The target is the KH type-2 domain of small ribosomal subunit protein uS3 from Bacteroides thetaiotaomicron.

Target sequence: IRKYLNARLAKASVSRIVIERTLKLVTITVCTARPGIIIGKGGQEVDKLKEELKKVTDKDIQINIFEVK

Starting nanobody, numbered sequentially along the chain: EVQLVESGGGLVQPGGSLRLSCAASGFTISTANLAWFRQAPGKEREGVSGIFPRHVLTYYADSVKGRFTISSDNAKNTVYLQMNSLRPEDTAVYYCARFREGGTIDDMEGSMDYWGKGTLVTVSS

Predicted structure:
């Protein structure tokens, strides 16, 4: 998951990615200077990201975006 | 008719906590994206946090990360902002707003199609 996220989000100036797992949930926290690149118009880029992540895990996925300056 | 009604504001001491509510009507929050904004006296309104239910995604501005938590209750059609470790700098009128179709985080204020009237939060000794 981490290798995929690093490659997928390389354009977004990501400073930190925290991945937390429970029995049924993966929570991914992304600290970025460019949250608009990750989210896209209407969430289009997030849809693509979640589709790819569901190929590598059966768990539910929560995404948190922290804007950093 | 779309309405957003904020509540939960008040006076609180520094270090305290408050939970704001945004009750929505005229649409279902699970099919929309929503945000909280705030405007301090003499300052421009700024985006604080956003929630994107379909994507299971939340957004936080740098100034509030780690202290504020956005959440929702679909059964009550309500979005919440839990504010912890409050500081005098958090004093502002807090607004709930809904993203228009195709809205972006890059221009949050320009991306909203409807706004609530606001609820005042005062953090003072």
């Amino acid at each position: 998951i981490r290798k995929y996220l690093n490659a997928r989000l390389a354009k977004a100036s990501v400073s930190r990615i925290v991945i937390e797992r429970t029995l049924k949930l993966v929570t991914i926290t992304v600290c970025t200077a460019r949250p608009g690149i990750i989210i896209g118009k209407g969430g289009q880029e997030v849809d693509k990201l979640k589709e790819e992540l569901k190929k590598v895990t059966d768990k539910d996925i929560q995404i948190n975006i922290f804007e950093v300056k | 008719e779309v309405q957003l009604v904020e509540s939960g504001g008040g006076l609180v001491q520094p270090g305290g906590s408050l939970r704001l509510s945004c009750a929505a009507s005229g649409f279902t929050i699970s099919t929309a994206n929503l945000a909280w904004f705030r405007q301090a006296p003499g300052k421009e309104r700024e985006g604080v946090s956003g929630i994107f239910p379909r994507h299971v995604l939340t957004y936080y501005a740098d100034s509030v990360k780690g202290r504020f938590t956005i959440s929702s209750d679909n059964a009550k059609n309500t979005v919440y902002l839990q504010m912890n470790s409050l500081r005098p700098e958090d004093t502002a009128v807090y607004y709930c707003a809904r993203f228009r179709e195709g809205g972006t985080i890059d221009d949050m204020e320009g991306s909203m199609d409807y706004w609530g009237k606001g609820t005042l939060v005062t953090v003072s000794s």

All structures and outcomes here are computed predictions rather than laboratory measurements.

## Mutant 1

Q: What happens when the binder's CDR2 loop changes leucine 57 to isoleucine and tyrosine 59 to serine?

A: The pair is predicted to diminish binding greatly against the starting baseline, and no reliable complex emerges. Leu57 sits against the target's hydrophobic Ile39, Val46, Ile63 and Ile65. Tyr59 covers target Pro35 and Ile65 and hydrogen-bonds to Glu67. Isoleucine branches differently and serine lacks the ring, so both fits may suffer.

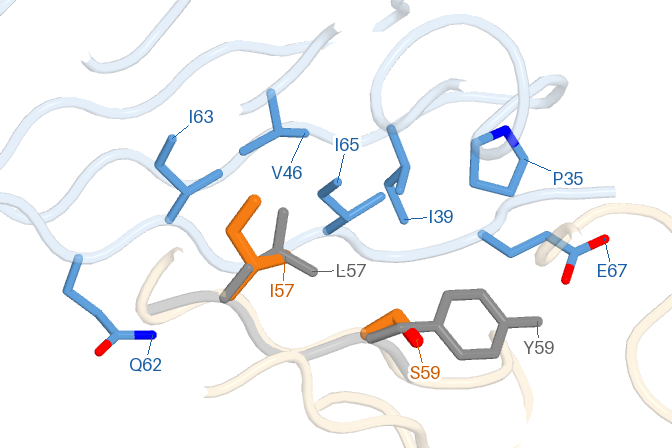
Leucine 57 to isoleucine and tyrosine 59 to serine near target Ile39, Ile65 and Glu67, with old side chains gray, new ones orange and target residues blue. Here and below, any dashes link polar atoms that lie close in one sampled model; some don't hold up in repeat predictions, and the text doesn't count them.

## Mutant 2

Q: What about histidine 55 to glutamine, also in CDR2, with tyrosine 59 to valine?

A: These are expected to reduce affinity, leaving the pose uncertain. His55 hydrogen-bonds to the target's Asp47 and Gly42 backbone. Glutamine could form similar bonds, but valine probably falls short of the tyrosine's reach.

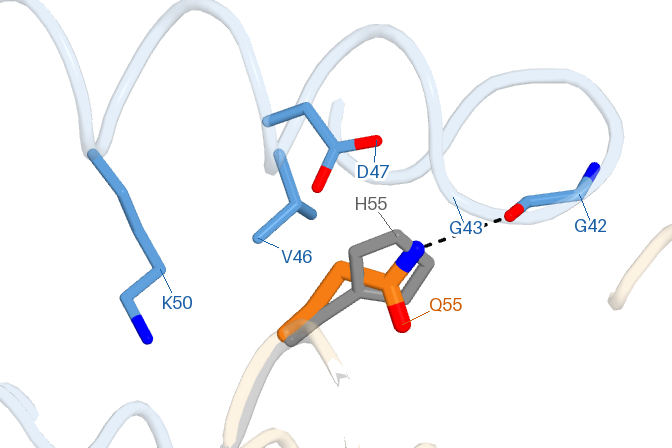
Histidine 55 to glutamine beside target Gly42, Asp47 and Lys50.

## Mutant 3

Q: How does arginine 54 to asparagine in CDR2 fare with isoleucine 105 to histidine in CDR3?

A: The combination is predicted to diminish binding, with no trustworthy placement. Arg54 only grazes target Asp47, while Ile105 rests on target Pro35 and Ile39. That nonpolar surface may suit histidine poorly, and losing a positive charge near Asp47 could also matter.

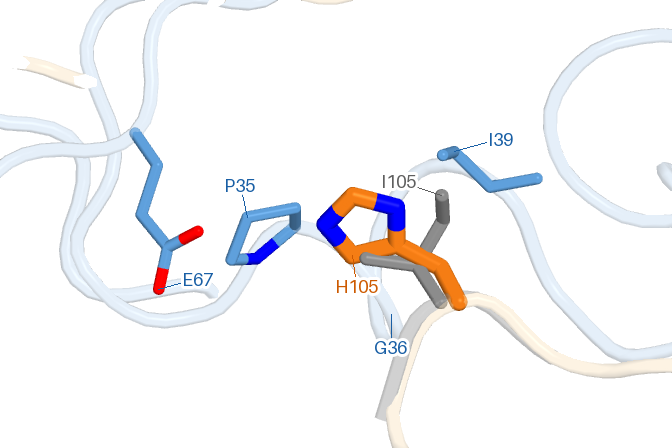
Isoleucine 105 to histidine near target Pro35 and Ile39.

## Mutant 4

Q: What follows from threonine 58 to alanine in CDR2 and isoleucine 105 to valine?

A: This mutant is expected to enhance affinity and becomes the baseline. Ala58 loses threonine's hydrogen bond to target Asn64 but keeps the backbone pairing with Ile63 and Ile65. Val105 still touches target Pro35 and Ile39. Elsewhere, binder Phe52 meets target Ile39 and binder Asp106 bonds to the target's Gly36 backbone, so the smaller side chains may let the loops settle better.

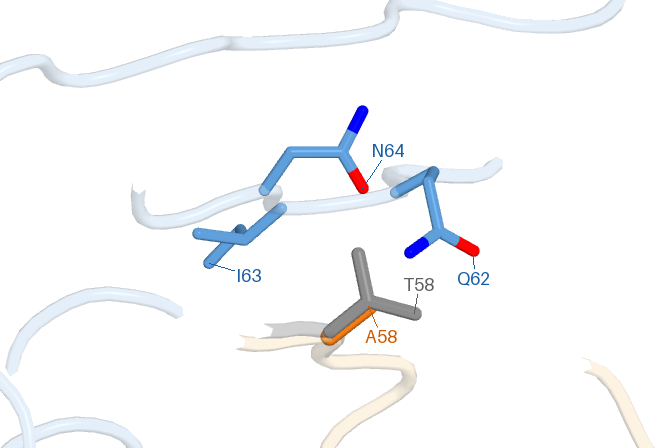
Threonine 58 to alanine beside target Gln62, Ile63 and Asn64.

## Mutant 5

Q: What do leucine 57 to tryptophan and alanine 58 to isoleucine do?

A: They are predicted to diminish binding sharply, and the model cannot place the binder with confidence. Tryptophan may overfill Leu57's hydrophobic site, disturbing the neighboring backbone bonds from Ala58 to the target strand.

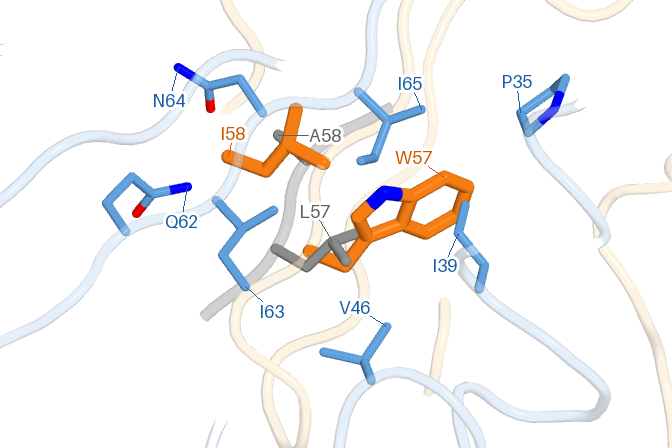
Leucine 57 to tryptophan and alanine 58 to isoleucine, overlaid on the earlier pose near target Ile39, Ile63 and Ile65.

## Mutant 6

Q: And asparagine 33 to phenylalanine in CDR1, with leucine 57 to isoleucine?

A: Together they are expected to reduce affinity greatly, with no dependable pose. Asn33 merely brushes target Gly42. Isoleucine's recurrence suggests that position 57 needs shape as well as hydrophobicity, though the added ring could also interfere.

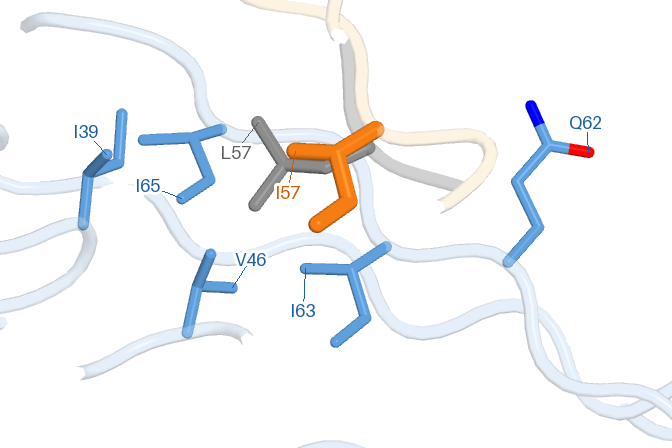
Leucine 57 to isoleucine among target Ile39, Val46, Ile63 and Ile65.

## Mutant 7

Q: What comes of phenylalanine 52 to serine in CDR2 and tyrosine 59 to glycine?

A: The mutant is predicted to diminish binding severely, and its docking is unresolved. Both baseline rings contact target Ile39, so removing them probably uncovers that hydrophobic surface.

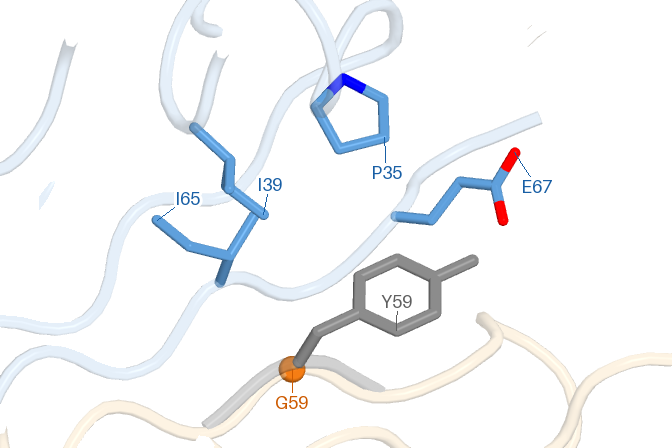
Tyrosine 59 to glycine, overlaid on the earlier pose near target Pro35, Ile39 and Glu67.

## Mutant 8

Q: How do leucine 57 to phenylalanine and tyrosine 59 to aspartate compare with the baseline?

A: They are expected to reduce affinity substantially, and no convincing complex forms. Phenylalanine may crowd the leucine's site, while aspartate replaces ring packing with a charge that could repel target Glu67.

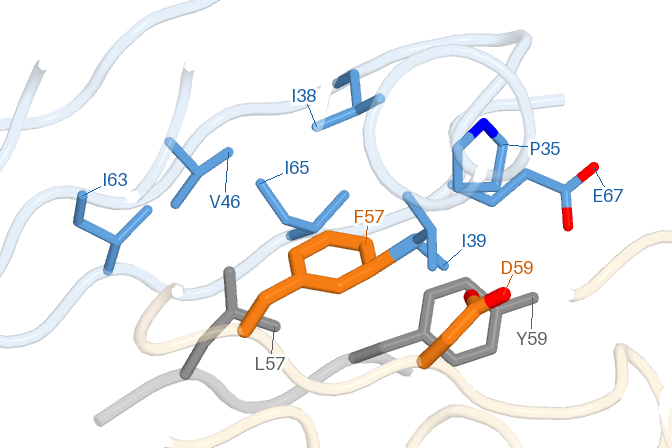
Leucine 57 to phenylalanine and tyrosine 59 to aspartate near target Ile39, Ile65 and Glu67.

## Mutant 9

Q: What if CDR2 takes phenylalanine 52 to tryptophan and valine 56 to arginine?

A: The pair is predicted to boost binding, and both mutations join the baseline. Trp52 keeps target Ile39 and also reaches Gly42. Arg56 retains valine's backbone bonds to target Gln62 and Ile63 and adds a salt bridge to Asp60. These gains apparently outweigh the lost contacts of binder His55 with target Val46 and binder Asp106 with target Gly36.

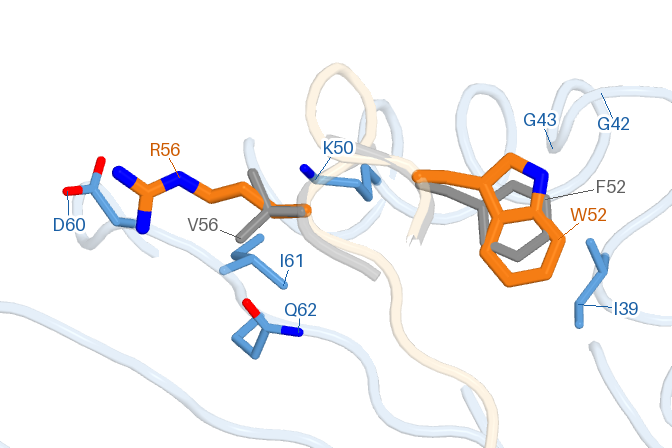
Valine 56 to arginine and phenylalanine 52 to tryptophan near target Ile39, Gly42 and Asp60.

## Mutant 10

Q: What is the effect of histidine 55 to leucine with alanine 58 to phenylalanine?

A: This mutant is expected to enhance affinity greatly and takes over as the baseline. Leu55 gives up hydrogen bonds to target Gly42 and Asp47, lying against Gly43 and Asp47 and keeping its backbone bond to Lys50. Phe58 preserves the strand pairing and leans on target Gln62. Binder Trp52 loses target Gly42, and binder Arg56 its backbone bond to target Gln62. Added nonpolar packing may explain the gain, though neither mutation can claim it alone.

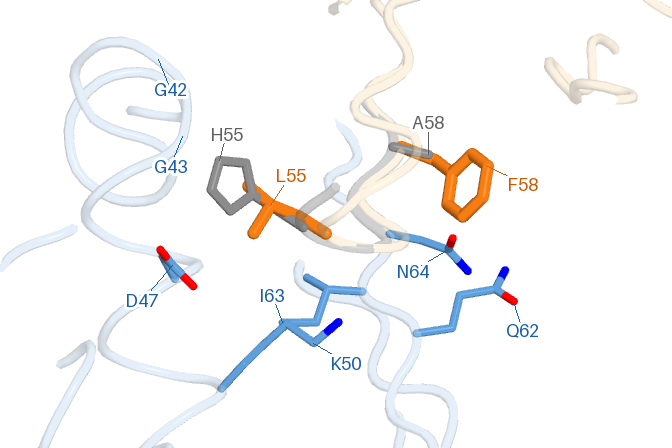
Histidine 55 to leucine and alanine 58 to phenylalanine near target Gly43, Asp47 and Gln62.

## Mutant 11

Q: Where do phenylalanine 58 to asparagine and tyrosine 59 to leucine lead?

A: They are predicted to diminish binding. Asn58 keeps the backbone pairing but leaves target Gln62, and Leu59 holds target Pro35 and Ile65 but loses Glu67. New packing by binder Leu55 and Arg56 seems not to compensate.

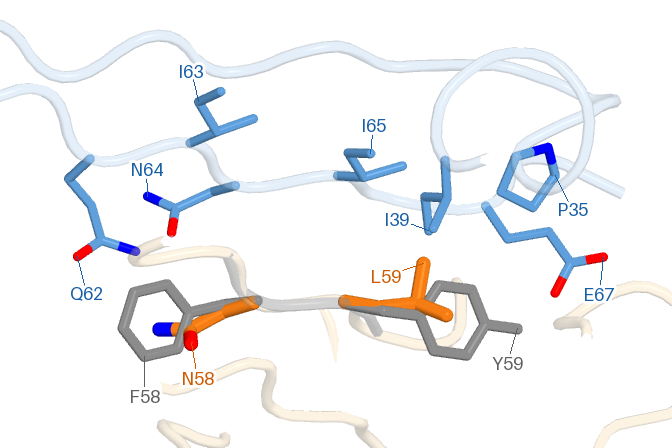
Phenylalanine 58 to asparagine and tyrosine 59 to leucine near target Gln62, Ile65 and Glu67.

## Mutant 12

Q: What about arginine 56 to phenylalanine plus tyrosine 59 to valine?

A: The pair is expected to reduce affinity. Phe56 touches target Leu25 and Gln62 but cannot form the Asp60 salt bridge. Val59 hardly reaches target Ile39 and Ile65, giving up Pro35 and Glu67. Either loss could be responsible.

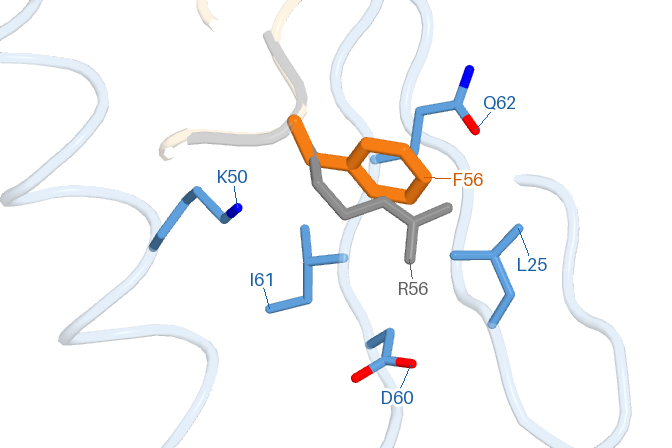
Arginine 56 to phenylalanine near target Leu25, Asp60 and Gln62.

## Mutant 13

Q: How does tyrosine 59 to phenylalanine fare alongside glycine 102 to glutamate in CDR3?

A: Predicted binding is essentially unchanged, and the baseline stays. Phe59 loses the hydrogen bond to target Glu67 yet packs against Pro35, Ile39, Ile65 and Glu67, suggesting that the ring matters more than the hydroxyl. Glu102, like glycine, only skims target Lys41 and Gly42.

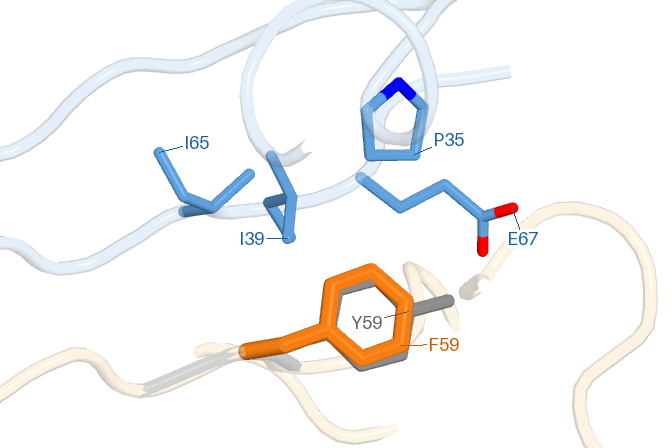
Tyrosine 59 to phenylalanine among target Pro35, Ile39, Ile65 and Glu67.

## Mutant 14

Q: What results from leucine 57 to phenylalanine with glycine 103 to phenylalanine in CDR3?

A: These are predicted to diminish binding drastically, leaving no credible pose. Gly103 makes a backbone bond to target Gly42, a close approach that a ring could obstruct. Phe57 may again be too bulky.

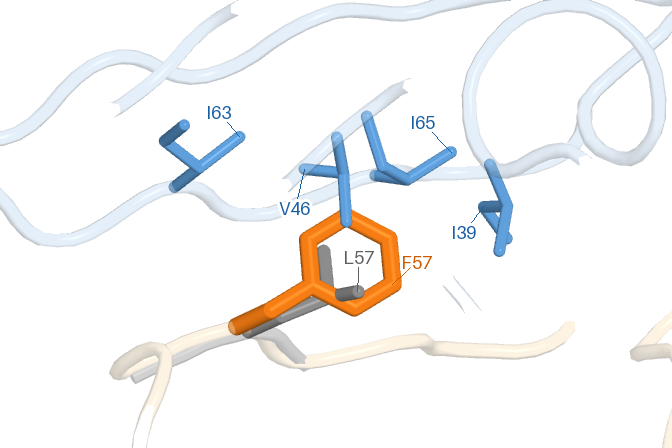
Leucine 57 to phenylalanine among target Ile39, Val46 and Ile63.

## Mutant 15

Q: What happens with leucine 55 to methionine and leucine 57 to valine?

A: This mutant is expected to reduce affinity. Met55 keeps target Asp47 and Lys50 but loses Gly43. Val57 retains only target Val46, apparently too short to reach Ile39 and Ile63.

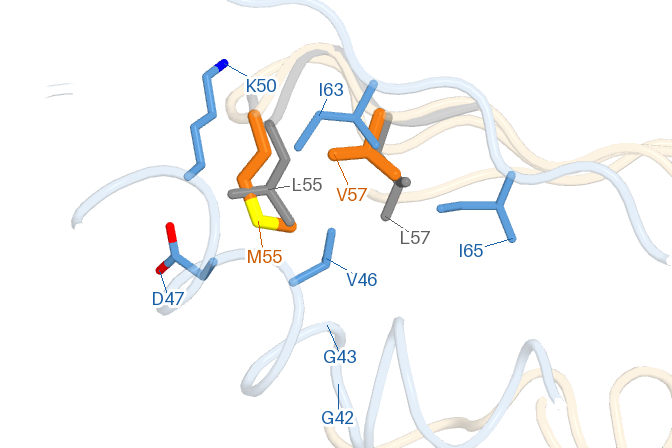
Leucine 55 to methionine and leucine 57 to valine near target Gly43, Val46 and Ile63.

## Mutant 16

Q: And leucine 57 to arginine with glycine 102 to arginine?

A: The two are predicted to diminish binding greatly, with the binder's placement in doubt. Arg57 would bring charge into a hydrophobic site, and Arg102 might repel nearby target Lys41.

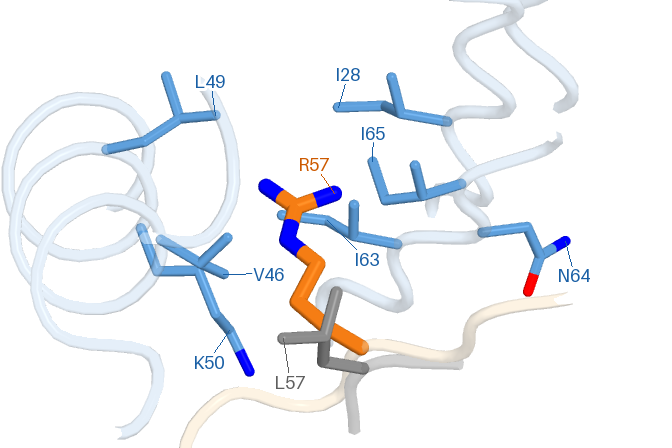
Leucine 57 to arginine, overlaid on the earlier pose near target Val46, Ile63 and Ile65.

## Mutant 17

Q: What do phenylalanine 58 to valine and tyrosine 59 to asparagine bring?

A: They are expected to reduce affinity steeply, and no firm pose is found. The smaller side chains probably cannot replace the rings lying over target Gln62, Pro35 and Ile65.

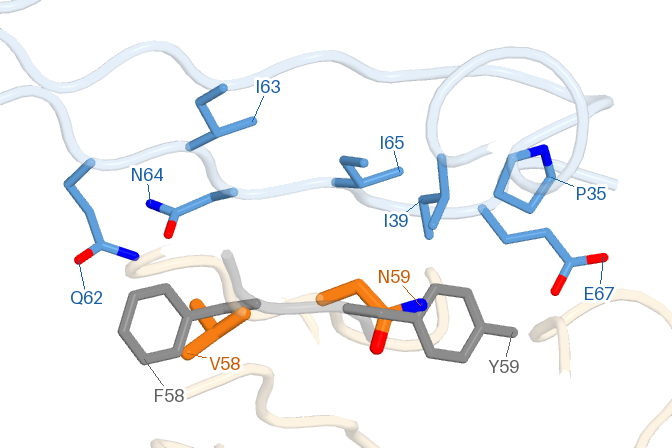
Phenylalanine 58 to valine and tyrosine 59 to asparagine near target Pro35, Gln62 and Ile65.

## What the predictions favor

The best design is mutant 10, with a confidently modelled interface and far stronger predicted binding than the start. It carries Trp52, Leu55, Arg56, Phe58 and Val105.

Final sequence: EVQLVESGGGLVQPGGSLRLSCAASGFTISTANLAWFRQAPGKEREGVSGIWPRLRLFYYADSVKGRFTISSDNAKNTVYLQMNSLRPEDTAVYYCARFREGGTVDDMEGSMDYWGKGTLVTVSS

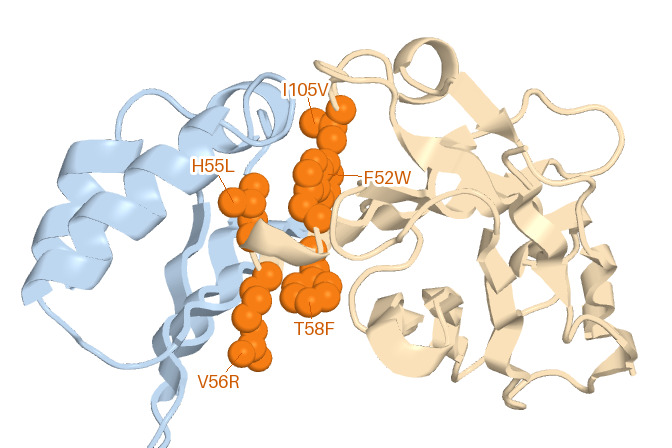
The final complex, with the target pale blue, the binder pale orange and side chains that differ from the start as orange spheres.

The predictions favor a binder whose backbone, through positions 56, 58, 60 and 62, pairs with the target strand from Ile63 to Glu67, while its side chains cover the adjacent hydrophobic patch. Because mutations come in pairs, each individual preference is an inference.

The patch appears to want leucine at binder position 57, against target Ile39, Val46 and Ile63, and tyrosine or phenylalanine at 59, over target Pro35 and Ile65. An aromatic ring at binder position 52 and a small aliphatic side chain at 105 complete the cover of target Ile39. Around the rim, the favored binder has Leu55 against target Gly43, Phe58 over target Gln62, and Gly103 close to target Gly42. Its Arg54 and Arg56 form salt bridges with target Asp47 and Asp60, respectively.

The predictions argue against bulky, charged or beta-branched replacements for binder Leu57, against losing the ring at 59 and, more tentatively, against bulk at 103 or polarity at 105.